# Reshaping a minibinder against a Spirosoma transcription-repair coupling factor

The target was the transcription-repair coupling factor from Spirosoma, possibly just one domain of it: MFVHTVFFWLRHPESQDDHQALRAGLEGLKSITDITTAYVGTPAETRRPVIDHSYDFALTLVFADKAAHDAYQVHPGHLAFVDKCSHLWERVQIYDAVS

The starting design was a 92-residue helical minibinder: SFAEMMETKFLYGLADMLSIGLDMYQKKPNWKKTGKYLKKHGKKLKKFFDKYKHLFSPLTRKTGDKILSGIENIEDKETLEKLLREAEKMLV

A model of the two together, with the target as the first chain:
Amino acid sequence: MFVHTVFFWLRHPESQDDHQALRAGLEGLKSITDITTAYVGTPAETRRPVIDHSYDFALTLVFADKAAHDAYQVHPGHLAFVDKCSHLWERVQIYDAVS
Amino acid sequence: SFAEMMETKFLYGLADMLSIGLDMYQKKPNWKKTGKYLKKHGKKLKKFFDKYKHLFSPLTRKTGDKILSGIENIEDKETLEKLLREAEKMLV
């Protein structure tokens, strides 16, 4: 398995319109057939010093292998998402893991 | 597909080159050395881009044009960081 996890920080975190637009874009990624499992989330209500809750969205994508992940990165649905939504965030943090 | 492989290779190539350049400058702030590295490898990526860009999505072509043009006269760390962010947003 190849697990691609992305955390997004909105440029304007108090904008409801921007929050809704990025959520809709992230939910749209779930239709890309290269993805085995997809989750879109926001910070849980958990609070401990080791819990970073400063991000606005978490995207977790599970792929069968690296080749499926690479196909996702250039999939028309992914590139359309980047084109439409990339102006909404100011920061991303990515963690890629294998199992 | 061949088209997907070439587009992926290009996008990873841009991000890797810019990341290596930034790391090089951070370890030893020497713009003459870092700029020379970026211009040399930018020319190689430009040749690859010109050869295969007909296979790329419009967004990848636009991003490639912007980044490769920005490297031609790159003079500072701030521009390098901006170009790296442009490349990285393609790979979220």
């Amino acid at each position: 398995m190849f697990v691609h996890t992305v955390f997004f920080w909105l440029r304007h975190p108090e904008s409801q319109d921007d929050h809704q637009a990025l959520r809709a874009g992230l939910e749209g990624l779930k239709s890309i057939t290269d993805i085995t499992t997809a989750y879109v989330g926001t910070p849980a209500e958990t609070r401990r010093p080791v819990i970073d809750h400063s991000y606005d969205f978490a995207l977790t994508l599970v792929f069968a292998d690296k080749a499926a992940h690479d196909a996702y990165q250039v999939h028309p649905g992914h590139l359309a998402f980047v084109d439409k939504c990339s102006h909404l965030w100011e920061r991303v943090q990515i963690y890629d893991a294998v199992s | 597909s061949f088209a997907e492989m070439m587009e992926t290779k290009f996008l990873y190539g841009l991000a890797d080159m810019l990341s290596i350049g930034l790391d090089m400058y951070q370890k030893k702030p020497n713009w003459k050395k870092t700029g020379k590295y970026l211009k040399k490898h930018g020319k190689k990526l430009k040749k690859f881009f010109d050869k295969y860009k007909h296979l790329f999505s419009p967004l990848t072509r636009k991003t490639g044009d912007k980044i490769l043009s920005g490297i031609e006269n790159i003079e500072d760390k701030e521009t390098l960081e901006k170009l790296l962010r442009e490349a990285e947003k393609m790979l979220v």

The site combined a largely helical stretch of the target, from Asp70 to Ser86, with Trp89 on a loop and nearby strand residues such as Val92. All structures and binding effects described here were computed, and none was measured.

At the outset, the binder's first helix laid Glu4, Glu7 and Thr8 against target Val74, while Thr8 and Tyr12 met target Asp70, the tyrosine through a hydrogen bond. Leu59 on the third helix rested on target Val82 and Asp83. Near the end of the chain, Lys89 touched target Ser86, and Leu91 lay against target Gln73, hydrogen-bonding to it through the backbone. The binder's last residue, Val92, nestled against the target's Trp89 and its own Val92, with backbone hydrogen bonds to target Tyr72 and His78.

A script chose the replacements, always in the binder. Each round modified the current lead, the best design so far, and was compared with it.

## Round 1: Tyr12→Asn + Val92→Trp

This pair ranked far worse than the starting design and gave no reliable bound structure. Asparagine is much shorter than the tyrosine that had reached target Asp70, and tryptophan is much bulkier than the valine beside target Trp89. Either change could have been responsible.

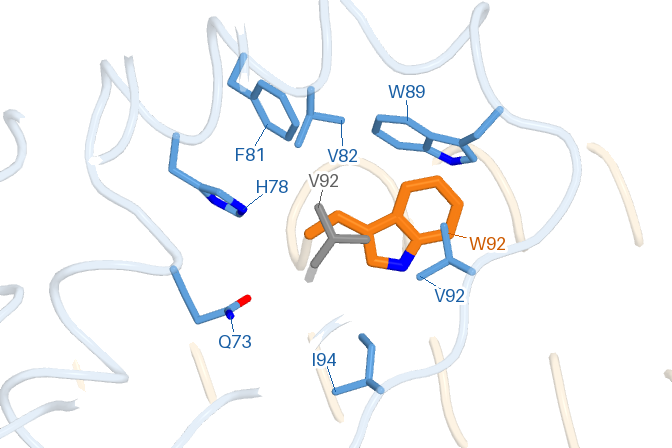
Val92→Trp, with the old side chain in gray, the new one in orange and target residues, including Phe81, Trp89 and Val92, in blue. Throughout, dashed lines are the polar contacts of just the one model drawn; some don't hold up in repeat predictions, and the text doesn't count them.

## Round 2: Gly13→Ile + Leu22→Ile + Ala87→Met

The variant ranked lower. None of these positions held a stable contact with the target before or after, yet binder Tyr12 lost both its hydrogen bond and its packing with target Asp70. Added bulk at position 13 or 87 may have disturbed the helices, though the replacements were not separated.

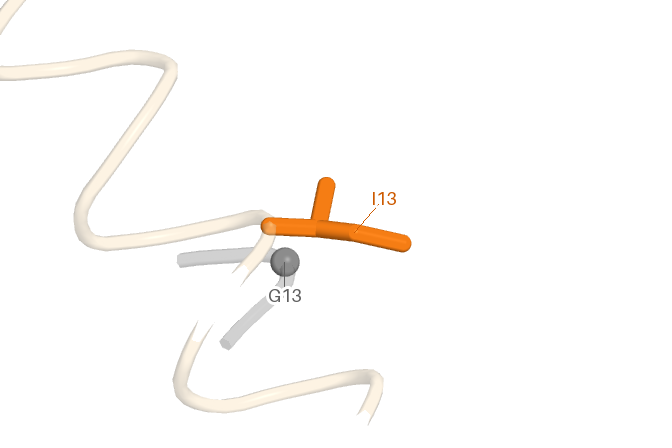
Gly13→Ile, with no target residue near enough to draw.

## Round 3: Lys44→Glu

The ranking was essentially unchanged. Neither lysine nor glutamate engaged the target from this spot on the second helix, which probably explains why reversing the charge mattered so little. The starting design remained the current lead.

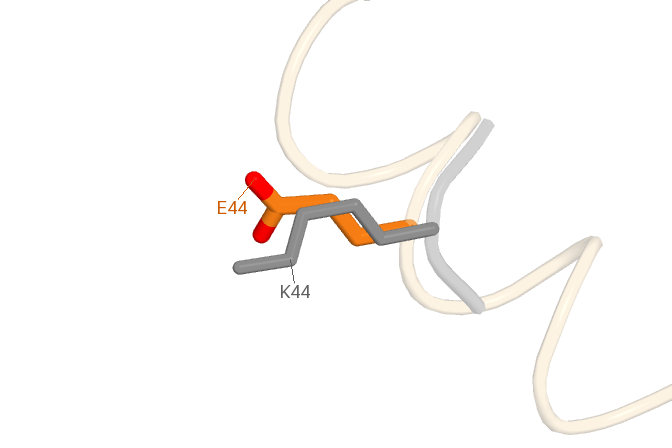
Lys44→Glu, without any target residue in range.

## Round 4: Ala15→Val

This replacement was expected to reduce affinity. Position 15, on the first helix, had no lasting target contact with either side chain, so the contacts offer no explanation. Valine branches close to the backbone and generally suits a helix less well than alanine, which may have contributed.

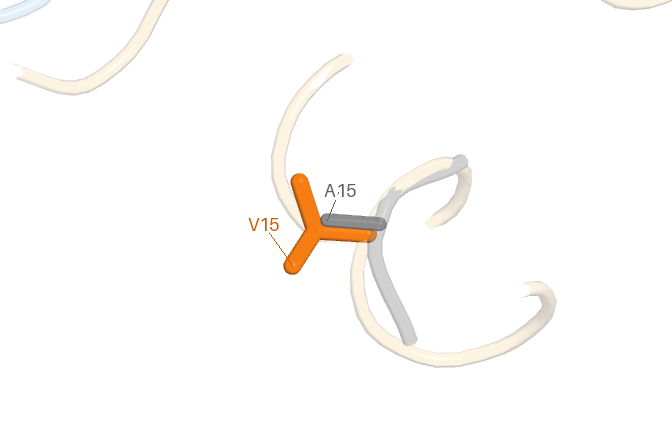
Ala15→Val, with no target residue close by.

## Round 5: Val92→Leu

The predicted effect was strongly negative. Leucine still sat against target Trp89 and Val92, and its backbone even added hydrogen bonds to target His4 and Gln73. However, neighboring binder Leu91 lost its own backbone bond to Gln73. The longer side chain may have shifted the chain's end, suggesting that fit mattered more here than extra hydrogen bonds.

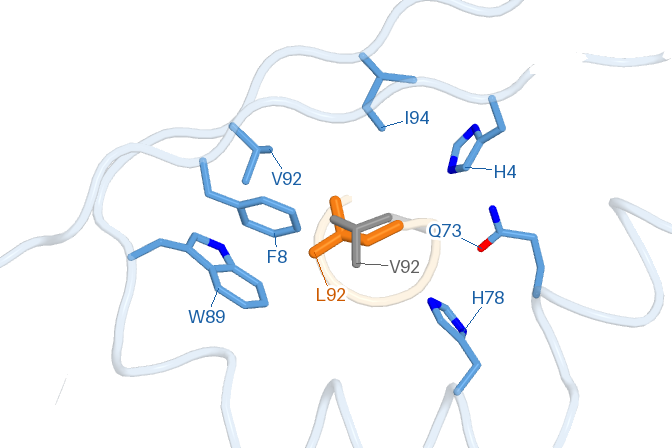
Val92→Leu among target residues including His4, Phe8, Trp89 and Val92.

## Round 6: Asp23→Ser + Thr63→Ile

The pair ranked about level with the current lead and was not kept. Position 23 on the first helix and position 63 on the third made no consistent target contact in either version, so the added hydrophobic surface of isoleucine found no partner in this pose.

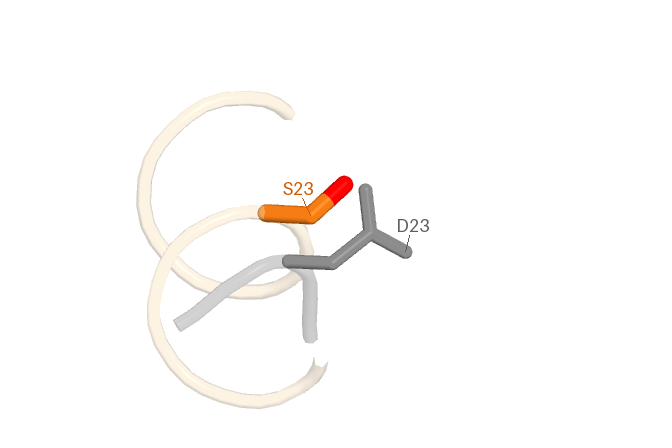
Asp23→Ser, too far from the target for any of its residues to appear.

## Round 7: Leu11→Asp + Leu91→Ile + Val92→Phe

These replacements ranked much lower, and the binder could not be placed with confidence. Leu11 had only grazed target Val74, a nonpolar surface ill suited to aspartate. The other changes reshaped the residues that had held target Gln73 and Trp89. Crowding by phenylalanine was plausible, but no single cause could be identified.

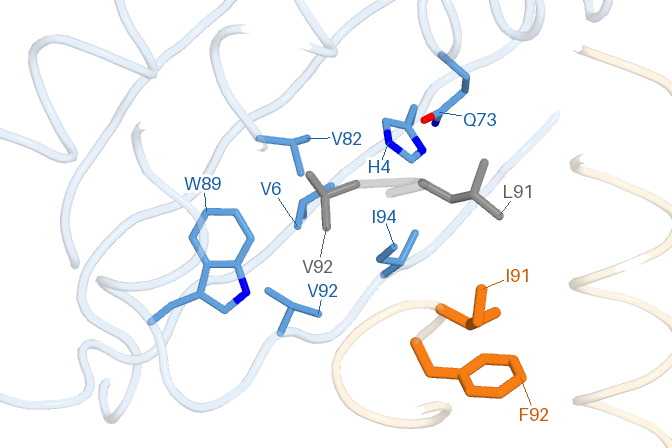
Val92→Phe + Leu91→Ile, laid onto the earlier design's pose, near target His4, Gln73, Trp89 and Val92.

## Round 8: Glu4→Leu + Glu7→Met + Leu91→Val

A large reduction in affinity was predicted. Both glutamates had lain against target Val74, whereas Leu4 only brushed it and Met7 only brushed target Leu79. Val91 kept the backbone bond to target Gln73 but no longer packed against it, and binder Tyr12 let go of target Asp70. More hydrophobic side chains on the first helix had not produced closer contact.

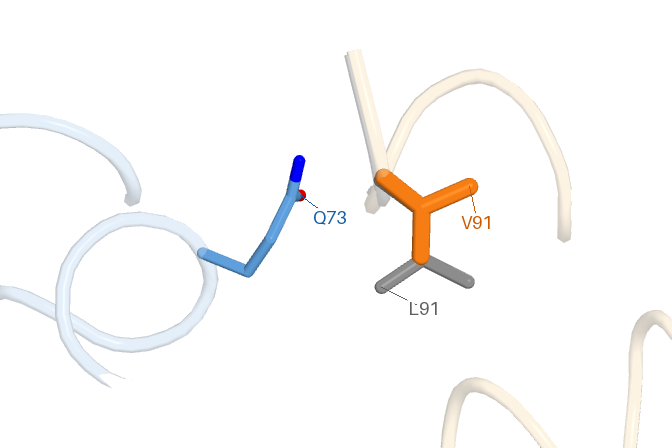
Leu91→Val beside target Gln73.

## Round 9: His54→Asn + Glu75→Asp + Leu91→Met

This combination ranked worse. Binder positions 54 and 75 stayed clear of the target. Methionine at 91, like valine before it, preserved the backbone bond to target Gln73 while losing the packing. That hinted at a preference for leucine's shape, although neither alternative was tested alone.

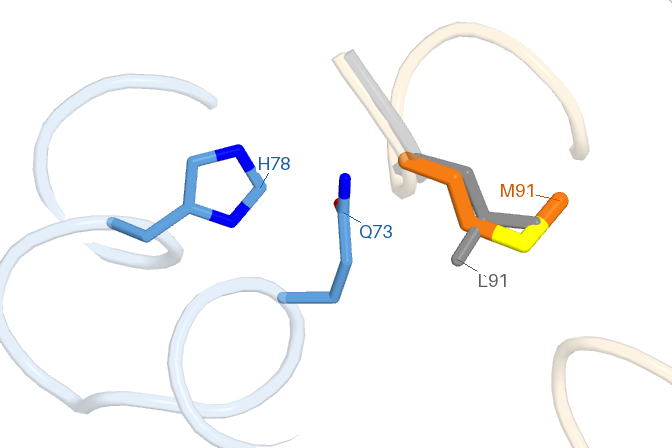
Leu91→Met next to target Gln73 and His78.

## Round 10: Ala87→Gly

The variant ranked better and became the current lead. Position 87, on the fourth helix, had no steady target contact either way, but the first helix changed its grip. Binder Leu11 settled onto target Val74 and Leu79, and Tyr12 also reached Val74. Meanwhile Glu4 and Glu7 left Val74, and Thr8 left target Asp70.

Removing a methyl group may have let the helices resettle, putting better-matched nonpolar side chains on the target's hydrophobic patch.

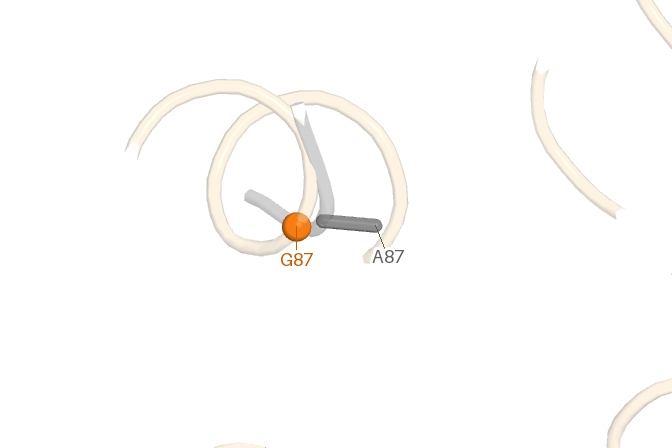
Ala87→Gly, with no target residue within drawing distance.

## Round 11: Tyr12→Trp + Leu59→Met + Val92→Asn

The predicted effect was sharply negative, with no dependable pose. In the current lead, Tyr12 had covered target Asp70 and Val74 and hydrogen-bonded to the backbone of Ala71, while Leu59 had met target Leu79, Ala80 and Asp83. Both changed shape just as polar asparagine replaced the valine against target Trp89 and Val92. That mismatch was a reasonable suspect, but it was not isolated.

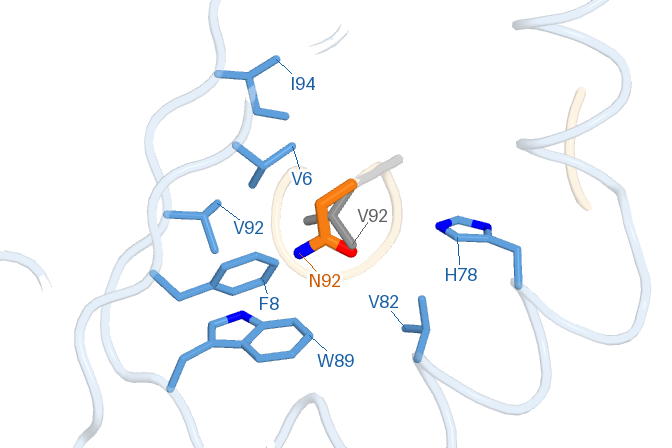
Val92→Asn amid target residues including Val6, Phe8, Trp89 and Val92.

## Round 12: Thr8→Leu

This single replacement ranked far lower. Leucine reached target Asp70 and Val74, where threonine no longer had a stable contact. Binder Glu7 returned to Val74 and Tyr12 hydrogen-bonded to Asp70, but Tyr12 lost its packing there and Leu11 came off target Val74 and Leu79. The new contact seemed to come at the expense of a better seating for the helix.

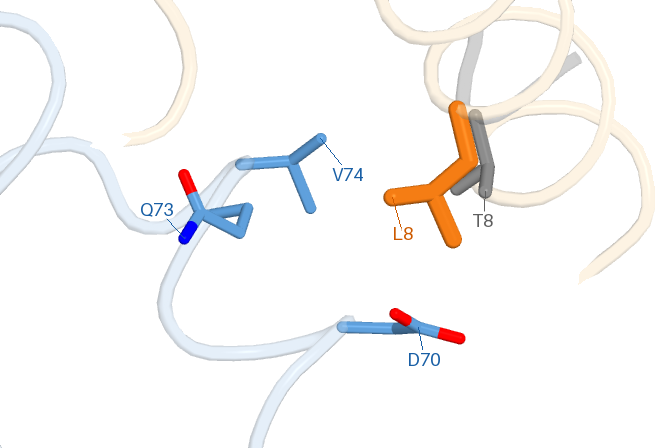
Thr8→Leu near target Asp70, Gln73 and Val74, with the old binder laid onto the new pose.

## Round 13: Tyr12→Leu + Thr63→Ile

Together these were expected to enhance affinity, and both were carried forward. Leu12 still covered target Asp70 and Val74, without tyrosine's hydrogen bond. Ile63 now met target Leu79, a natural hydrophobic pairing, as binder Leu11 withdrew from it. Binder Val92 also reached target Val6 and Phe8, Met90 gained a backbone bond to target Gln73, and Lys89 moved away from the like-charged target Arg11.

Isoleucine had found no partner in round 6, so its contact apparently depended on the rest of the design. The credit belonged to the pair.

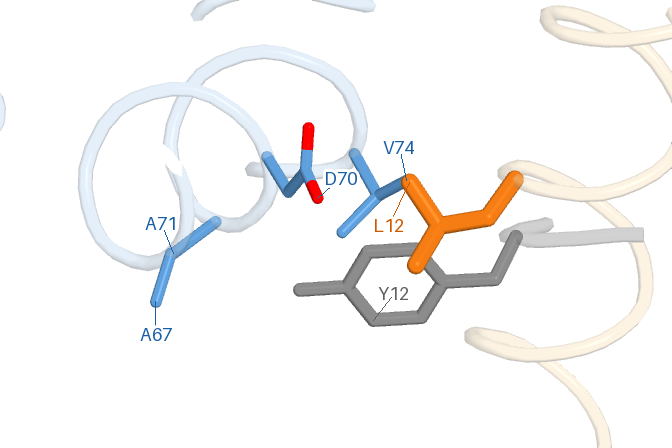
Tyr12→Leu alongside target Ala67, Asp70, Ala71 and Val74.

## Round 14: Leu12→Tyr + Ala15→Val

The design ranked below the current lead. Tyr12 hydrogen-bonded to target Asp70 but missed Val74, and Val15 lost alanine's faint touch on target Gln73. The first helix slipped back toward its original contacts, with Glu4 and Glu7 on Val74 in place of Leu11. On the third helix, Leu59 left target Ala80 and Lys62 lost a salt bridge to target Asp83.

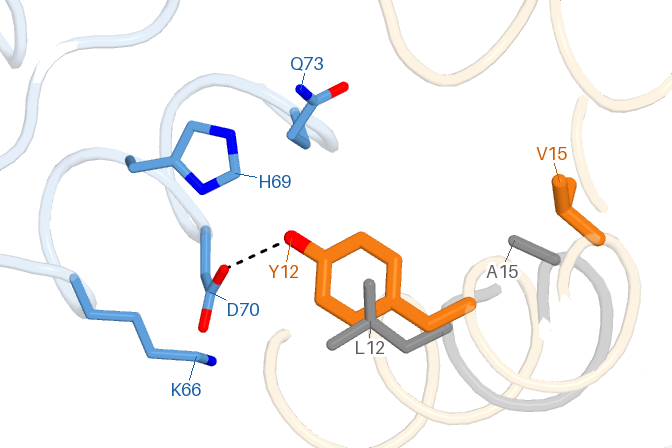
Leu12→Tyr + Ala15→Val near target Lys66, His69, Asp70 and Gln73, with the old binder laid onto the new pose.

## Round 15: Leu12→Phe + Lys89→Thr + Met90→Leu

Affinity was expected to fall substantially. Phe12 kept the contacts with target Asp70 and Val74, and Thr89 kept those with target Ser86 and Trp89. Leu90 lost methionine's backbone bond to target Gln73, but binder Leu91 picked one up, and Leu11 regained target Leu79. These modest changes did not account for so large a drop.

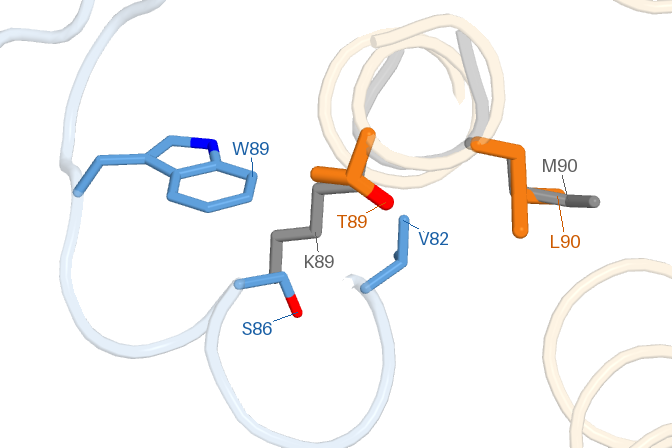
Lys89→Thr + Met90→Leu by target Val82, Ser86 and Trp89.

## Round 16: Ala15→Val

On the current lead, this replacement ranked much worse. Valine lost the light contact with target Gln73, binder Leu11 and Leu12 both came off target Val74, and Leu12 also left Asp70. Glu4 and Glu7 returned to Val74. In this setting, the branched side chain appeared incompatible with the helix position that kept the leucines engaged.

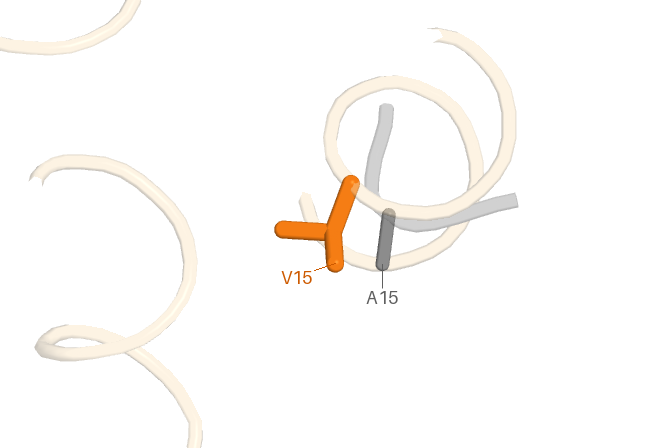
Ala15→Val, with the old binder laid onto the new pose and no target residue near enough to show.

## Round 17: Ala15→Val + Leu59→Phe + Ile63→Val

The trio ranked far lower and yielded no trustworthy complex. Leu59 and Ile63 had shared target Leu79, so enlarging one and shortening the other could have spoiled that fit. However, Val15 alone had already been very costly in this background, leaving the effect of the other two uncertain.

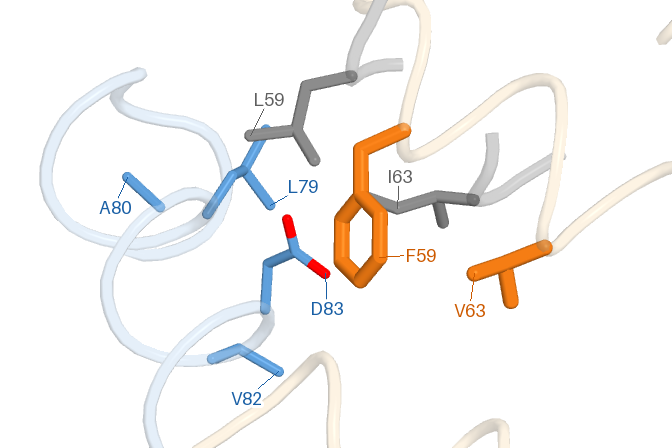
Leu59→Phe + Ile63→Val facing target Leu79, Ala80, Val82 and Asp83.

## Round 18: Leu11→Tyr + Leu59→His

The predicted effect on binding was large and negative. Tyr11 spread beyond target Val74 to Gln73 and Leu79, but the more polar His59 held only Leu79, giving up target Ala80 and Asp83. Binder Leu12 lost Val74, Ile63 lost Leu79 and Glu88 lost target Val92, despite new contacts at Leu91. The rings may have displaced well-fitted neighbors.

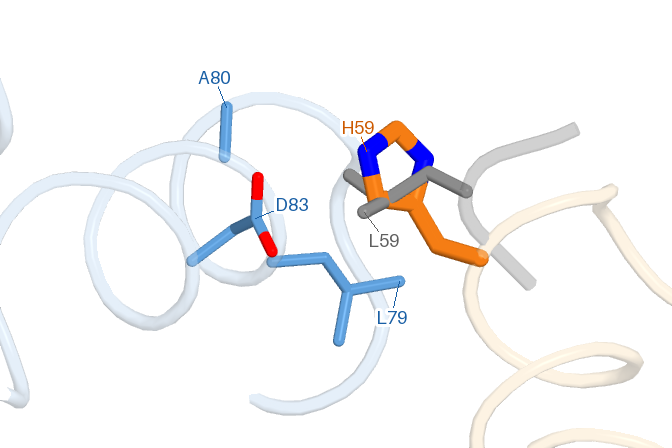
Leu59→His opposite target Leu79, Ala80 and Asp83.

## Round 19: Leu12→Tyr + Ala15→Val + Leu83→Val

This variant ranked higher and took over as the current lead. Tyr12 covered both target Asp70 and Val74, and Val15 now packed against target Gln73. Binder Leu11 regained target Leu79, while the backbone bond to Gln73 passed from Met90 to Leu91.

The only difference from the lower-ranking design of round 14 was Leu83→Val, on the fourth helix, which had no stable target contact. It therefore made the difference in this combination, perhaps by freeing room within the binder for Tyr12 and Val15 to sit properly.

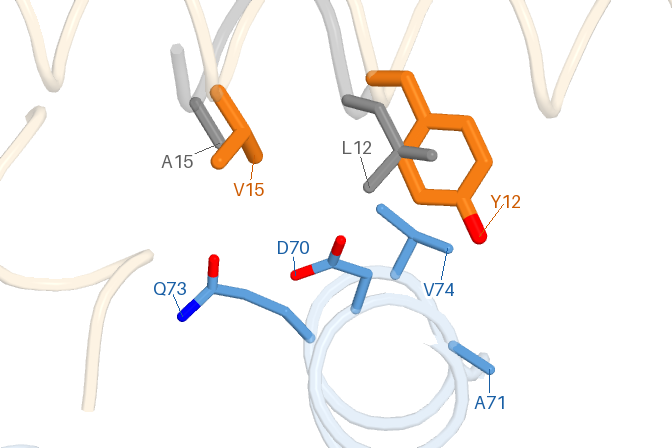
Leu12→Tyr + Ala15→Val against target Asp70, Ala71, Gln73 and Val74.

## The best design and what the target wants

The design from round 19 was the overall best: SFAEMMETKFLYGLVDMLSIGLDMYQKKPNWKKTGKYLKKHGKKLKKFFDKYKHLFSPLTRKIGDKILSGIENIEDKETLEKVLREGEKMLV

It ranked far better than the starting design, with a confidently predicted interface. It carried Ala15→Val + Thr63→Ile + Leu83→Val + Ala87→Gly, and position 12 had returned to tyrosine.

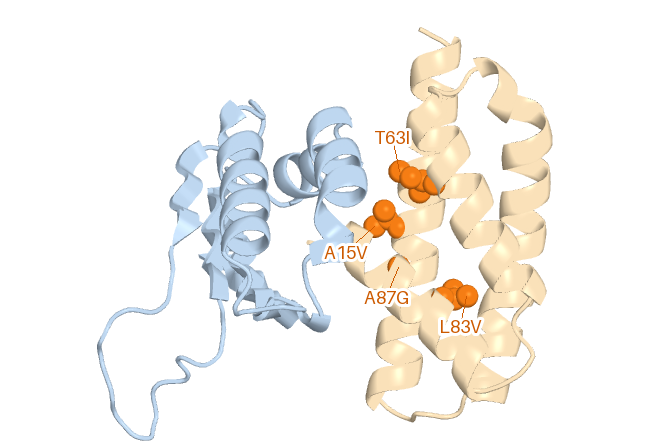
The whole final complex, with the target in pale blue, the binder in pale orange and side chains that differ from the start as orange spheres.

The predictions favored close-fitting nonpolar cover for target Val74 and Leu79. Binder Leu11 spanned both, leucine or tyrosine at 12 covered Asp70 and Val74, and Leu59 and Ile63 closed on Leu79. Beside them, binder Lys62 offered a positive charge to target Asp83.

At the chain's end, they favored a compact valine at binder position 92, surrounded by target Val6, Phe8, Phe81, Trp89 and Val92, with backbone bonds to His4 and Tyr72. Leu91 added backbone bonds to target His4 and Gln73, Glu88 lay against target Val92, and Lys89 against target Ser86 and Trp89. Every variant that replaced binder residue 59, 91 or 92 ranked lower, although only Val92→Leu was tested alone.

Away from the interface, the predictions favored glycine at binder position 87, and valine at 15 was part of an improvement only alongside Tyr12 and Val83. They argued against a larger or polar residue at 92, leucine at 8, and changes that pulled binder residues 11 and 12 off target Val74, even when new contacts appeared elsewhere.